Side-chain swaps in a minibinder against RimP

The target is ribosome maturation factor RimP from a Marinimicrobia bacterium.

Target sequence: MPAFLLSKMNKLTPIVKENLSPGMILMGIQEDYRGNYLRIIIDAEAPVTLEETTDLSLRLRNSKTFESFFPNGFRLEVTTPGLDKPLLYPFQYRKNRNRLLKVEFYEDDKLTTITGKILQADEEKIQLEYNSNVIDVSYDKIKSAQVKISFK

Starting binder sequence: MDEKIKEFTRLIDEYMKENSKGNPEIREASNITFTIETGKDGFTIIFILKPITPLLTLKIVKKVLEKFPEFDVEELKQLEDGSIYLELRFR

Predicted structure:
Amino acid sequence: MPAFLLSKMNKLTPIVKENLSPGMILMGIQEDYRGNYLRIIIDAEAPVTLEETTDLSLRLRNSKTFESFFPNGFRLEVTTPGLDKPLLYPFQYRKNRNRLLKVEFYEDDKLTTITGKILQADEEKIQLEYNSNVIDVSYDKIKSAQVKISFK
Amino acid sequence: MDEKIKEFTRLIDEYMKENSKGNPEIREASNITFTIETGKDGFTIIFILKPITPLLTLKIVKKVLEKFPEFDVEELKQLEDGSIYLELRFR
């Protein structure tokens, strides 16, 4: 990544965070190679609403400081992680309680994959229901986890 | 303008919540994307809604838009993947 692009992203992150509503967490900022398309990804323990993504977009669009980084204009996308994206933080597991989770994790150095229902999640582990059993899986043993949604 | 856009999105969220009371998977599974394009000469606002139930969501969006006849709707359509594309133009 060129040094001037890294400096710009360093300046953008505080501005985006400053404009977040309470409870919103910045998951990332992505910029295309031309520097005129920004994708901002936010998430929260409470369901993220259309109003919330819209509010952030309008606050940034109305920010003279933010706009100054794009003298030729920009395309700004504010979105949430897709359902197909792996979970990264404990709050994401908590918000998906009672949903099916496909999880890859290490058990005695062996990689295991199961699909179970999230019963609970705390700051260190999740509790899954799998085949009528309850198992605990520590976050540090999880390689990947993705919510499974059944559409009918 | 901004206040009307915020009111529109509030109403979409409220109708989605009401229409998902018996099936929370509809509300919780919907991906919500808001896109703004801007340039030296102006900007366009594009909503891309990725709902689990596109036909219900499209019906809701159309119903809520009726409450905002002052919006200049350039396009409202369902994409091939089921997403709802809504383009509002402001000058």

Every structure and outcome here is a computed prediction, with no binding measured.

Round 1 swaps Asp13→Leu and Ile36→Val in the starting binder. Asp13, in the first helix, hydrogen-bonds to the backbone of target Leu50 and Glu51. Ile36, in the first strand, pairs with target Leu76 and rests against target Ser57 and Arg61. The predicted effect on binding, judged against the start, is a reduction. Leu13 keeps its neighbours without the hydrogen bonds, Val36 has no stable contact, and the binder shifts, breaking the salt bridge from its Glu28 to target Arg99. Either swap could have loosened an anchor. The start remains the current lead.

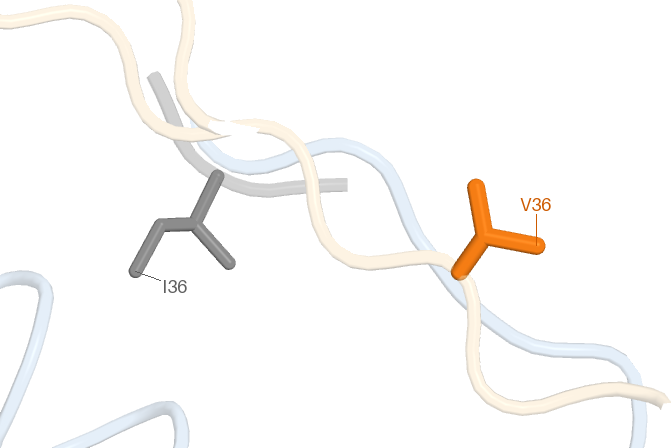
Ile36→Val with the old binder laid onto the new pose, old side chain gray and new orange; target residues, blue in other close-ups, are too distant to be drawn. Throughout, dashed lines are the polar contacts of just the one model drawn; only those that persist from model to model count as bonds in the text.

Round 2 tries Ala29→Leu and Ile32→Tyr. Ala29, in the second helix, only grazes target Leu83, Arg99 and Ile149, while Ile32, in the first strand, lies against target Thr49 and Leu50. The pair is predicted to be affinity-enhancing and becomes the current lead. Leu29 now packs against the residues alanine hardly reached, and Tyr32 keeps the old packing but loses a backbone hydrogen bond to target Thr79. Better filling of a largely nonpolar patch is a plausible reason, though neither swap is tested alone.

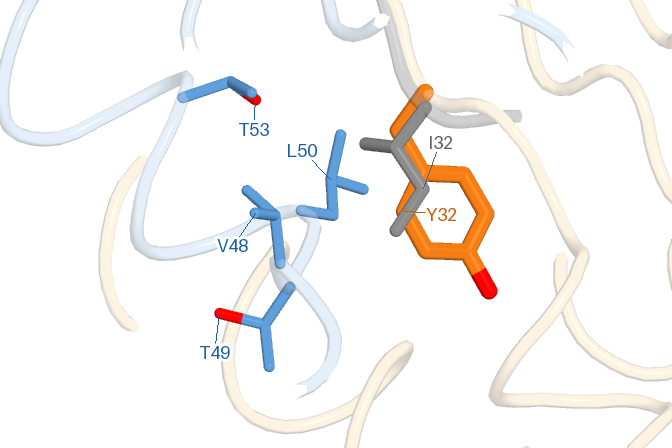
Ile32→Tyr with target Val48, Thr49, Leu50 and Thr53.

Round 3 makes Arg27→Met and Leu29→Phe in the second helix. Arg27 brushes target Pro47, and Leu29 occupies the patch around target Leu83. This combination tends to leave modelled binding alone, so the lead stays. Neither new side chain holds a steady contact, but binder Tyr32 gains hydrogen bonds to the backbone of target Val48 and Thr49, which may offset the lost packing.

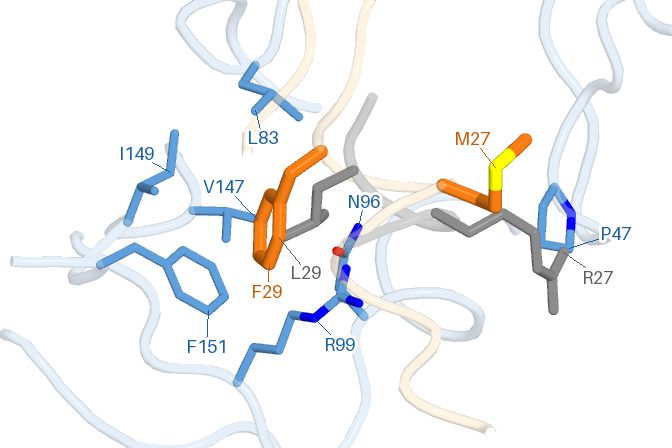
Leu29→Phe and Arg27→Met with target Pro47, Leu83, Arg99 and Ile149.

Round 4 pairs Asp2→Ile with Phe43→Tyr. Asp2, in the first helix, touches target Leu58, forms a salt bridge with target Arg61 and hydrogen-bonds to target Asn62. Phe43, in the second strand, leans on the same arginine. The computed effect against the current lead is neutral, and the swaps are not kept. Ile2 retains only the leucine contact and Tyr43 scarcely reaches the arginine, suggesting that the polar contacts of Asp2 are dispensable.

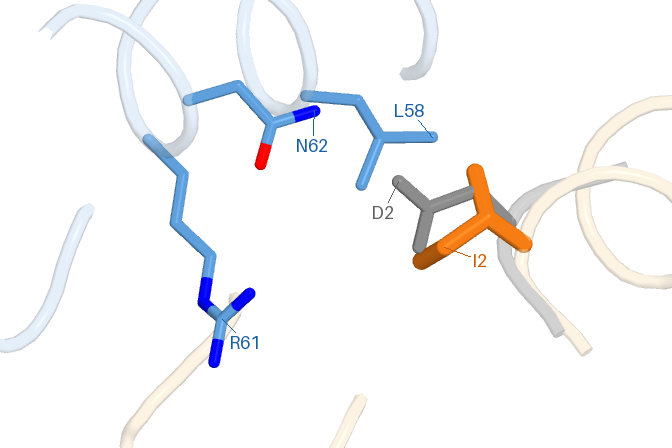
Asp2→Ile with target Leu58, Arg61 and Asn62.

Round 5 combines Arg10→Ser, Asp13→Asn and Tyr32→Gln. Arg10, in the first helix, lies against target Glu51. Asp13 bonds to the nearby target backbone and, like Tyr32, covers target Thr49 and Leu50. The set is predicted to be strongly affinity-reducing and is dropped. No reliable pose emerges, so there are no new contacts to read. Removing charge and aromatic surface together may leave this stretch of the target with too little to hold.

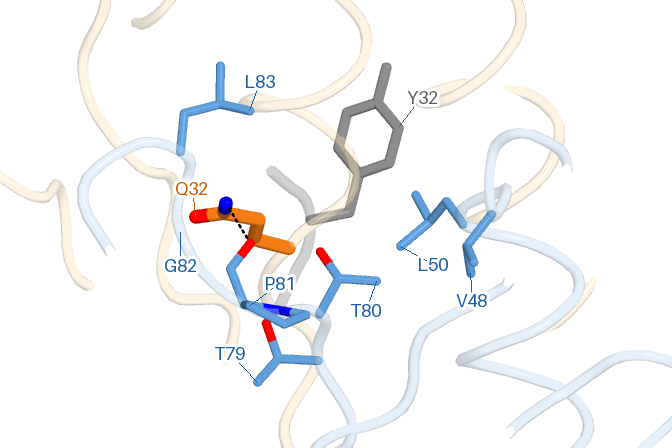
Tyr32→Gln with target Val48, Leu50, Thr79 and Thr80.

Round 6 swaps Glu28→Asn and Ile36→Leu. Glu28, in the second helix, touches target Pro47 and forms a salt bridge with target Arg99, while Ile36 sits against target Arg61 and Leu76. These swaps tend to leave predicted binding unchanged, and the lead stands. Asn28 gives up the salt bridge, and Leu36 keeps the strand pairing while touching target Arg61 and Phe74. The bridge seems not to be essential, unless the leucine compensates.

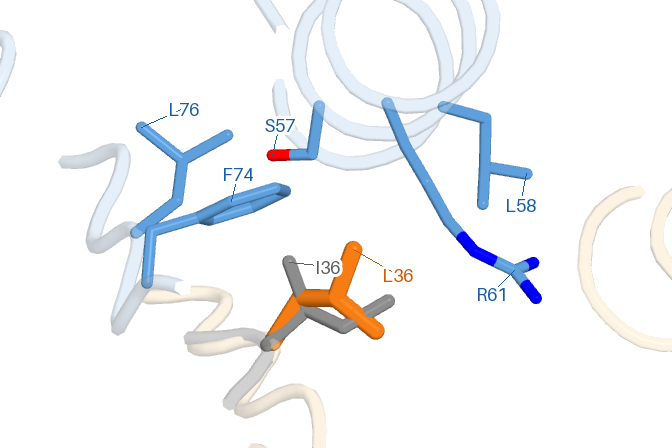
Ile36→Leu with target Ser57, Leu58, Arg61, Phe74 and Leu76.

Round 7 introduces Thr9→Ile and Thr38→Val. Thr9 faces target Leu50, Glu51 and Thr54 from the first helix. Thr38, in the first strand, bonds to the backbone of target Phe74 through both its backbone and its hydroxyl. The expected effect on binding, relative to the current lead, is a reduction. Ile9 keeps the same neighbours, Val38 loses the hydroxyl bond, and binder Arg10, Ile12 and Asp13 each lose some packing. Added bulk may unsettle the helix, or the missing hydroxyl may be responsible.

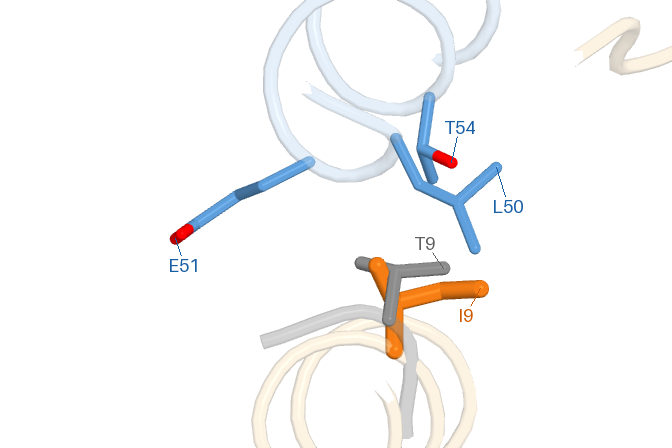
Thr9→Ile with target Leu50, Glu51 and Thr54.

Round 8 tests Arg10→Trp and Glu28→Asp, replacing the residues that meet target Glu51 and target Pro47 and Arg99, respectively. The prediction marks the pair as strongly affinity-reducing. Trp10 hardly meets the glutamate, Asp28 keeps the salt bridge but leaves the proline, and binder Asn31 loses its bond to the backbone of target Thr80. Losing a positive charge may matter here, since binder Asp13 and target Glu51 are both negative and close together.

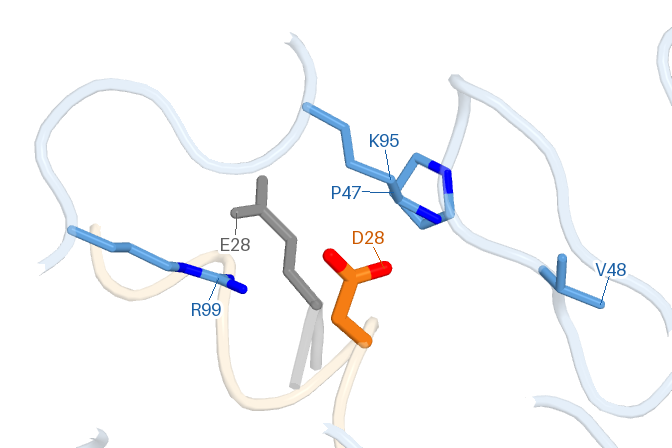
Glu28→Asp with target Pro47, Val48, Lys95 and Arg99.

Round 9 makes Glu37→Lys and Thr38→Ser in the first strand. Glu37 forms a salt bridge with target Arg75, and Thr38 pairs with target Phe74. The combination tends to leave computed binding where it is and is not carried forward. Lys37 still lies against the arginine despite their like charges, and Ser38 keeps the backbone pairing. That pairing probably counts for more than charge at this end of the strand.

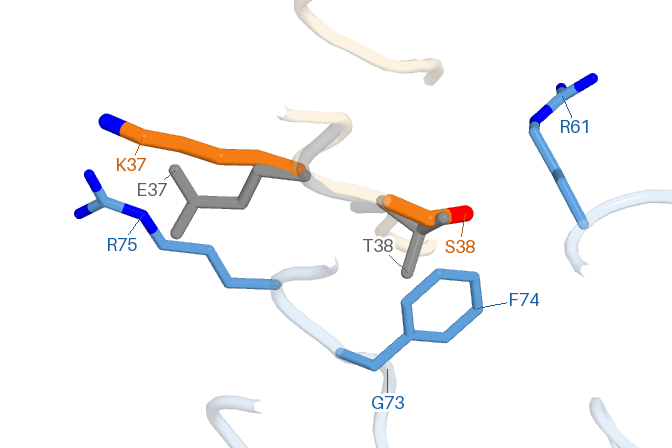
Thr38→Ser and Glu37→Lys with target Arg61, Gly73, Phe74 and Arg75.

Round 10 brings together Asp2→Met, Glu28→Lys and Ile36→Leu. The two acids form salt bridges with target Arg61 and Arg99, respectively, and Ile36 touches target Arg61 and Leu76. The predicted effect is weaker binding than the current lead. Met2 and Leu36 both reach target Arg61, but the bridges are gone and Lys28 puts a positive charge near target Arg99. Because an uncharged residue 2 and Leu36 each appear in neutral rounds, that repulsion is the likeliest cause.

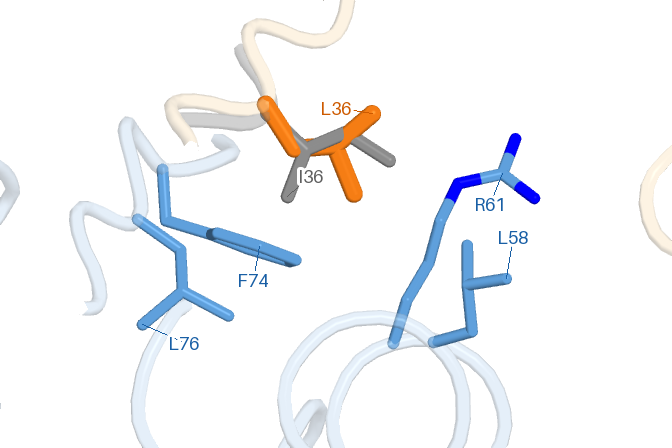
Ile36→Leu with target Leu58, Arg61, Phe74 and Leu76.

Round 11 changes the second strand with Phe43→Trp and Phe47→Ala. The old rings rest on target Arg61 and Leu50, respectively. The pair is modelled as affinity-neutral, leaving the lead in place. Trp43 stays on the arginine, Ala47 falls out of steady contact, and binder Ile36 picks up target Ser57 and Leu58. Other binder residues may cover target Leu50 well enough without the ring.

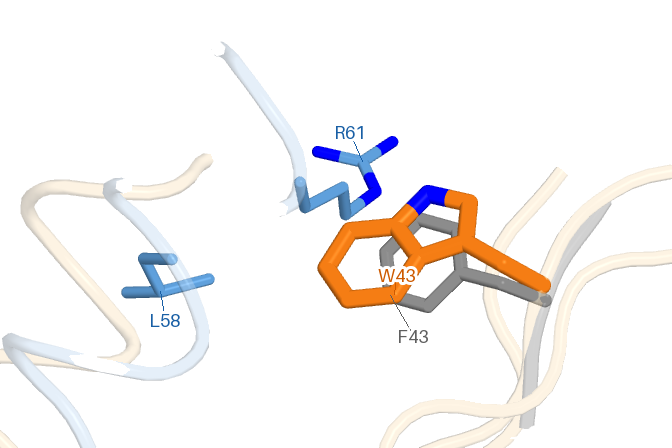
Phe43→Trp with target Leu58 and Arg61.

Round 12 applies Asp2→Gln, Arg10→Asn and Ile46→Tyr. Asp2 engages target Leu58, Arg61 and Asn62, Arg10 meets target Glu51, and Ile46, in the second strand, skims target Arg75. Together they worsen predicted binding sharply, and the binder can no longer be placed with confidence. Contacts cannot explain the result, although the loss of Arg10 is shared with rounds 5 and 8.

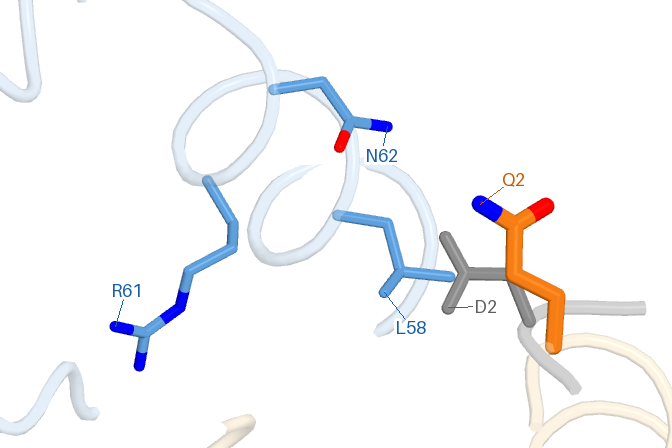
Asp2→Gln with target Leu58, Arg61 and Asn62.

Round 13 swaps Phe34→Ser and Ile36→Leu. Phe34, in the first strand, pairs with target Val78 and sets its ring against target Thr53, Thr54 and Ser57. Ile36 touches target Arg61 and Leu76. The computed effect on binding is an improvement, and both swaps enter the current lead. Ser34 keeps the pairing and hydrogen-bonds to target Thr54, while Leu36 touches target Ser57, Arg61 and Phe74. Binder Phe47 also reaches target Thr54. A smaller residue 34 may fit more easily against the target helix, though its share is not isolated.

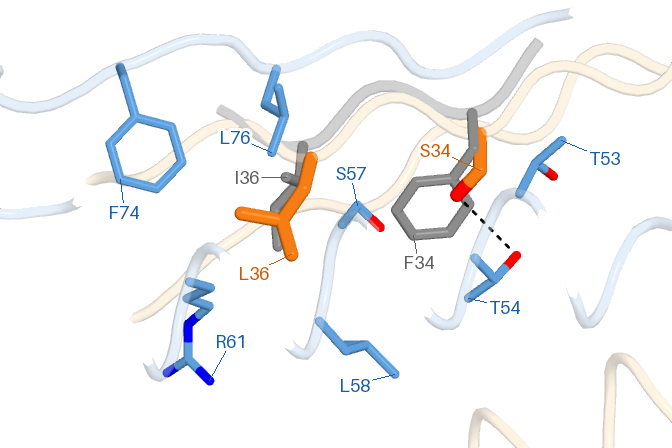
Phe34→Ser and Ile36→Leu with target Thr53, Thr54, Ser57, Arg61 and Phe74.

Round 14 tries Asn31→Ser, Leu36→Ile and Leu49→Ile. Asn31, in the first strand, hydrogen-bonds to target Thr80, Leu36 lies against target Ser57, Arg61 and Phe74, and Leu49, in the second strand, grazes target Leu50. The set is predicted to be affinity-enhancing and becomes the current lead. Ser31 and Ile49 behave much like their predecessors, while the restored Ile36 trades target Phe74 for target Leu58. Elsewhere, binder Glu25 gains hydrogen bonds to target Ser150, and binder Leu29 moves from target Ile149 to Val147. The gain may reflect small adjustments across the interface.

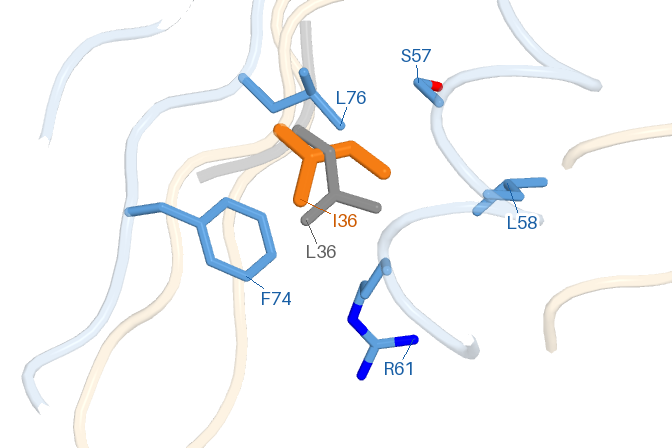
Leu36→Ile with target Ser57, Leu58, Arg61, Phe74 and Leu76.

Round 15 makes Ser34→Val and Glu37→Ile. Ser34 now hydrogen-bonds to target Thr54 and Ser57, and Glu37 has its salt bridge with target Arg75. These swaps tend to leave modelled binding alone and are not adopted. Both new residues keep the packing but lose the polar side-chain interactions. This suggests that small size matters more than a hydroxyl at position 34, and again that charge at 37 is optional.

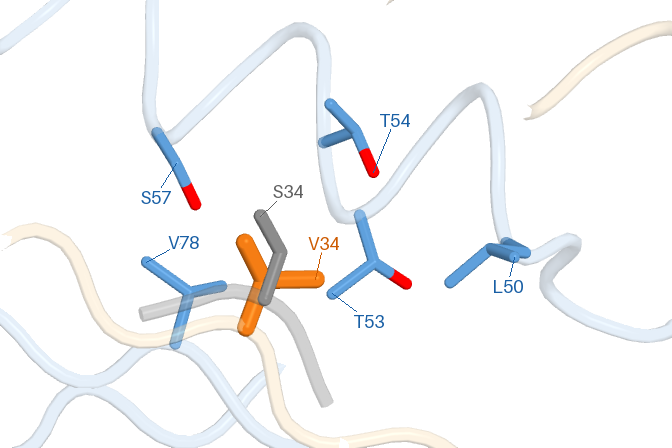
Ser34→Val with target Leu50, Thr53, Thr54, Ser57 and Val78.

Round 16 combines Arg27→Trp, Leu29→Glu and Thr38→Tyr. Arg27 lightly touches target Pro47, Leu29 sits among target Leu83, Arg99 and Val147, and Thr38 bonds to target Phe74. The predicted effect against the current lead is a large reduction in binding. Trp27 and Tyr38 add packing, and Glu29 forms a salt bridge with target Arg99 but leaves target Val147. Hydrogen bonds to target Ser150 and the backbone of target Thr80 disappear, as does the hydroxyl bond from binder Thr38. A charge in the largely nonpolar patch may cost more than its bridge returns.

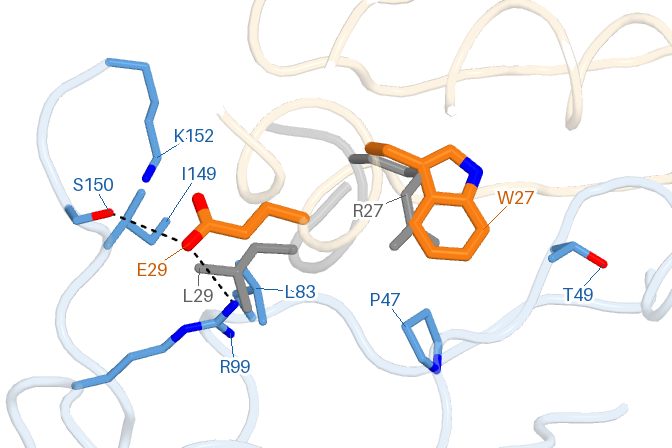
Leu29→Glu and Arg27→Trp with target Pro47, Thr49, Leu83 and Arg99.

Round 17 tests Ile12→Thr and Ile52→Trp. Ile12, in the first helix, touches target Leu50, and Ile52, in a loop, nestles against target Leu83, Ile149 and Phe151. The pair is computed to be affinity-reducing and is set aside. Thr12 still meets its leucine, but Trp52 keeps only target Ile149, and binder Glu25 loses its bonds to target Ser150. Tryptophan may be too bulky here, and threonine also offers less nonpolar surface.

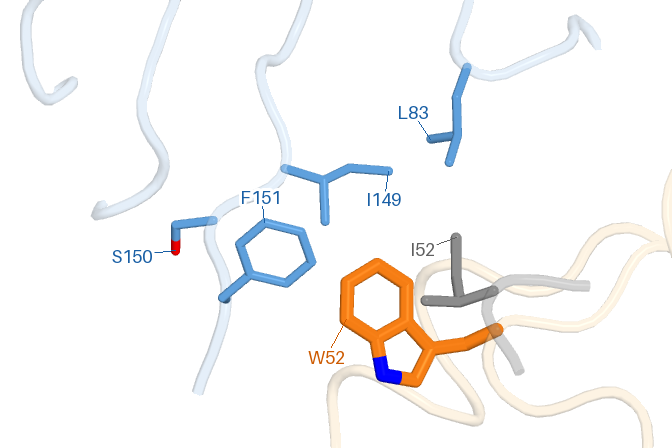
Ile52→Trp with target Leu83, Ile149, Ser150 and Phe151.

Round 18 swaps Arg10→Gly, Glu25→Tyr and Glu37→Gln. Arg10 lies on target Glu51, Glu25 bonds to target Ser150 from the second helix, and Glu37 pairs its charge with target Arg75. The combination tends to worsen predicted binding, so the lead is unchanged. Gly10 has little contact left, Tyr25 moves to target Arg99, and Gln37 exchanges its salt bridge for a bond to the backbone of target Phe74. Since position 37 tolerates other swaps, the lost contacts at 10 and 25, or glycine's poor fit to a helix, are likelier causes.

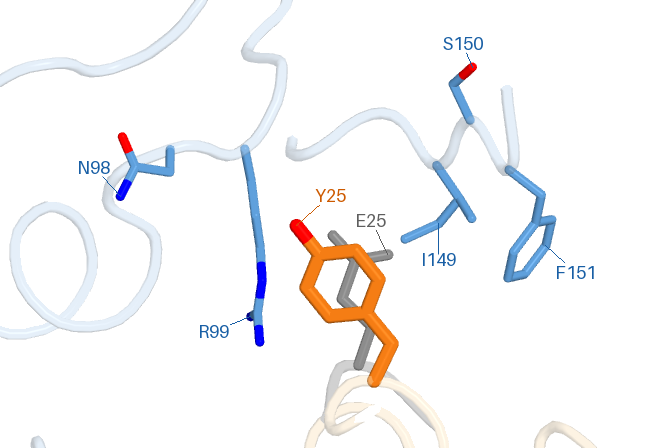
Glu25→Tyr with target Arg99, Ile149, Ser150 and Phe151.

The best design overall is the lead from round 14, which has a confidently modelled interface and is predicted to bind far better than the start. It carries Ala29→Leu, Asn31→Ser, Ile32→Tyr, Phe34→Ser and Leu49→Ile.

Final binder sequence: MDEKIKEFTRLIDEYMKENSKGNPEIRELSSYTSTIETGKDGFTIIFIIKPITPLLTLKIVKKVLEKFPEFDVEELKQLEDGSIYLELRFR

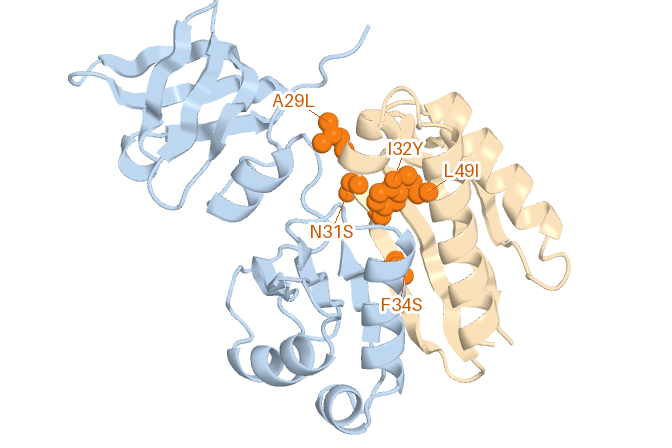
The whole final complex, with the target pale blue, the binder pale orange and side chains that differ from the start as orange spheres.

The predictions favor a binder whose first strand pairs through positions 34, 36 and 38 with the backbone of target Val78, Leu76 and Phe74. Along that strand they favor a small residue such as serine or valine at 34, isoleucine or leucine at 36, and threonine or serine at 38, with Ser31 bonding to target Thr80 and Tyr32 covering target Thr49 and Leu50. In the binder's first helix, they favor keeping Thr9, Arg10, Ile12 and Asp13 around target Leu50 and Glu51. Every variant lacking Arg10 fares worse, although each also carries other swaps. The patch around target Leu83 appears to suit medium aliphatic side chains, as in binder Leu29 and Ile52, with binder Glu25 bonding to target Ser150 nearby.

Binder positions 2, 37, 43 and 47 look more forgiving. The changes to avoid, all inferred from combined swaps, are a charge at 29, a positive residue at 28 beside target Arg99, a bulky ring at 52, valine at 36, and loss of the side-chain hydrogen bonds that positions 13 and 38 make to the target backbone.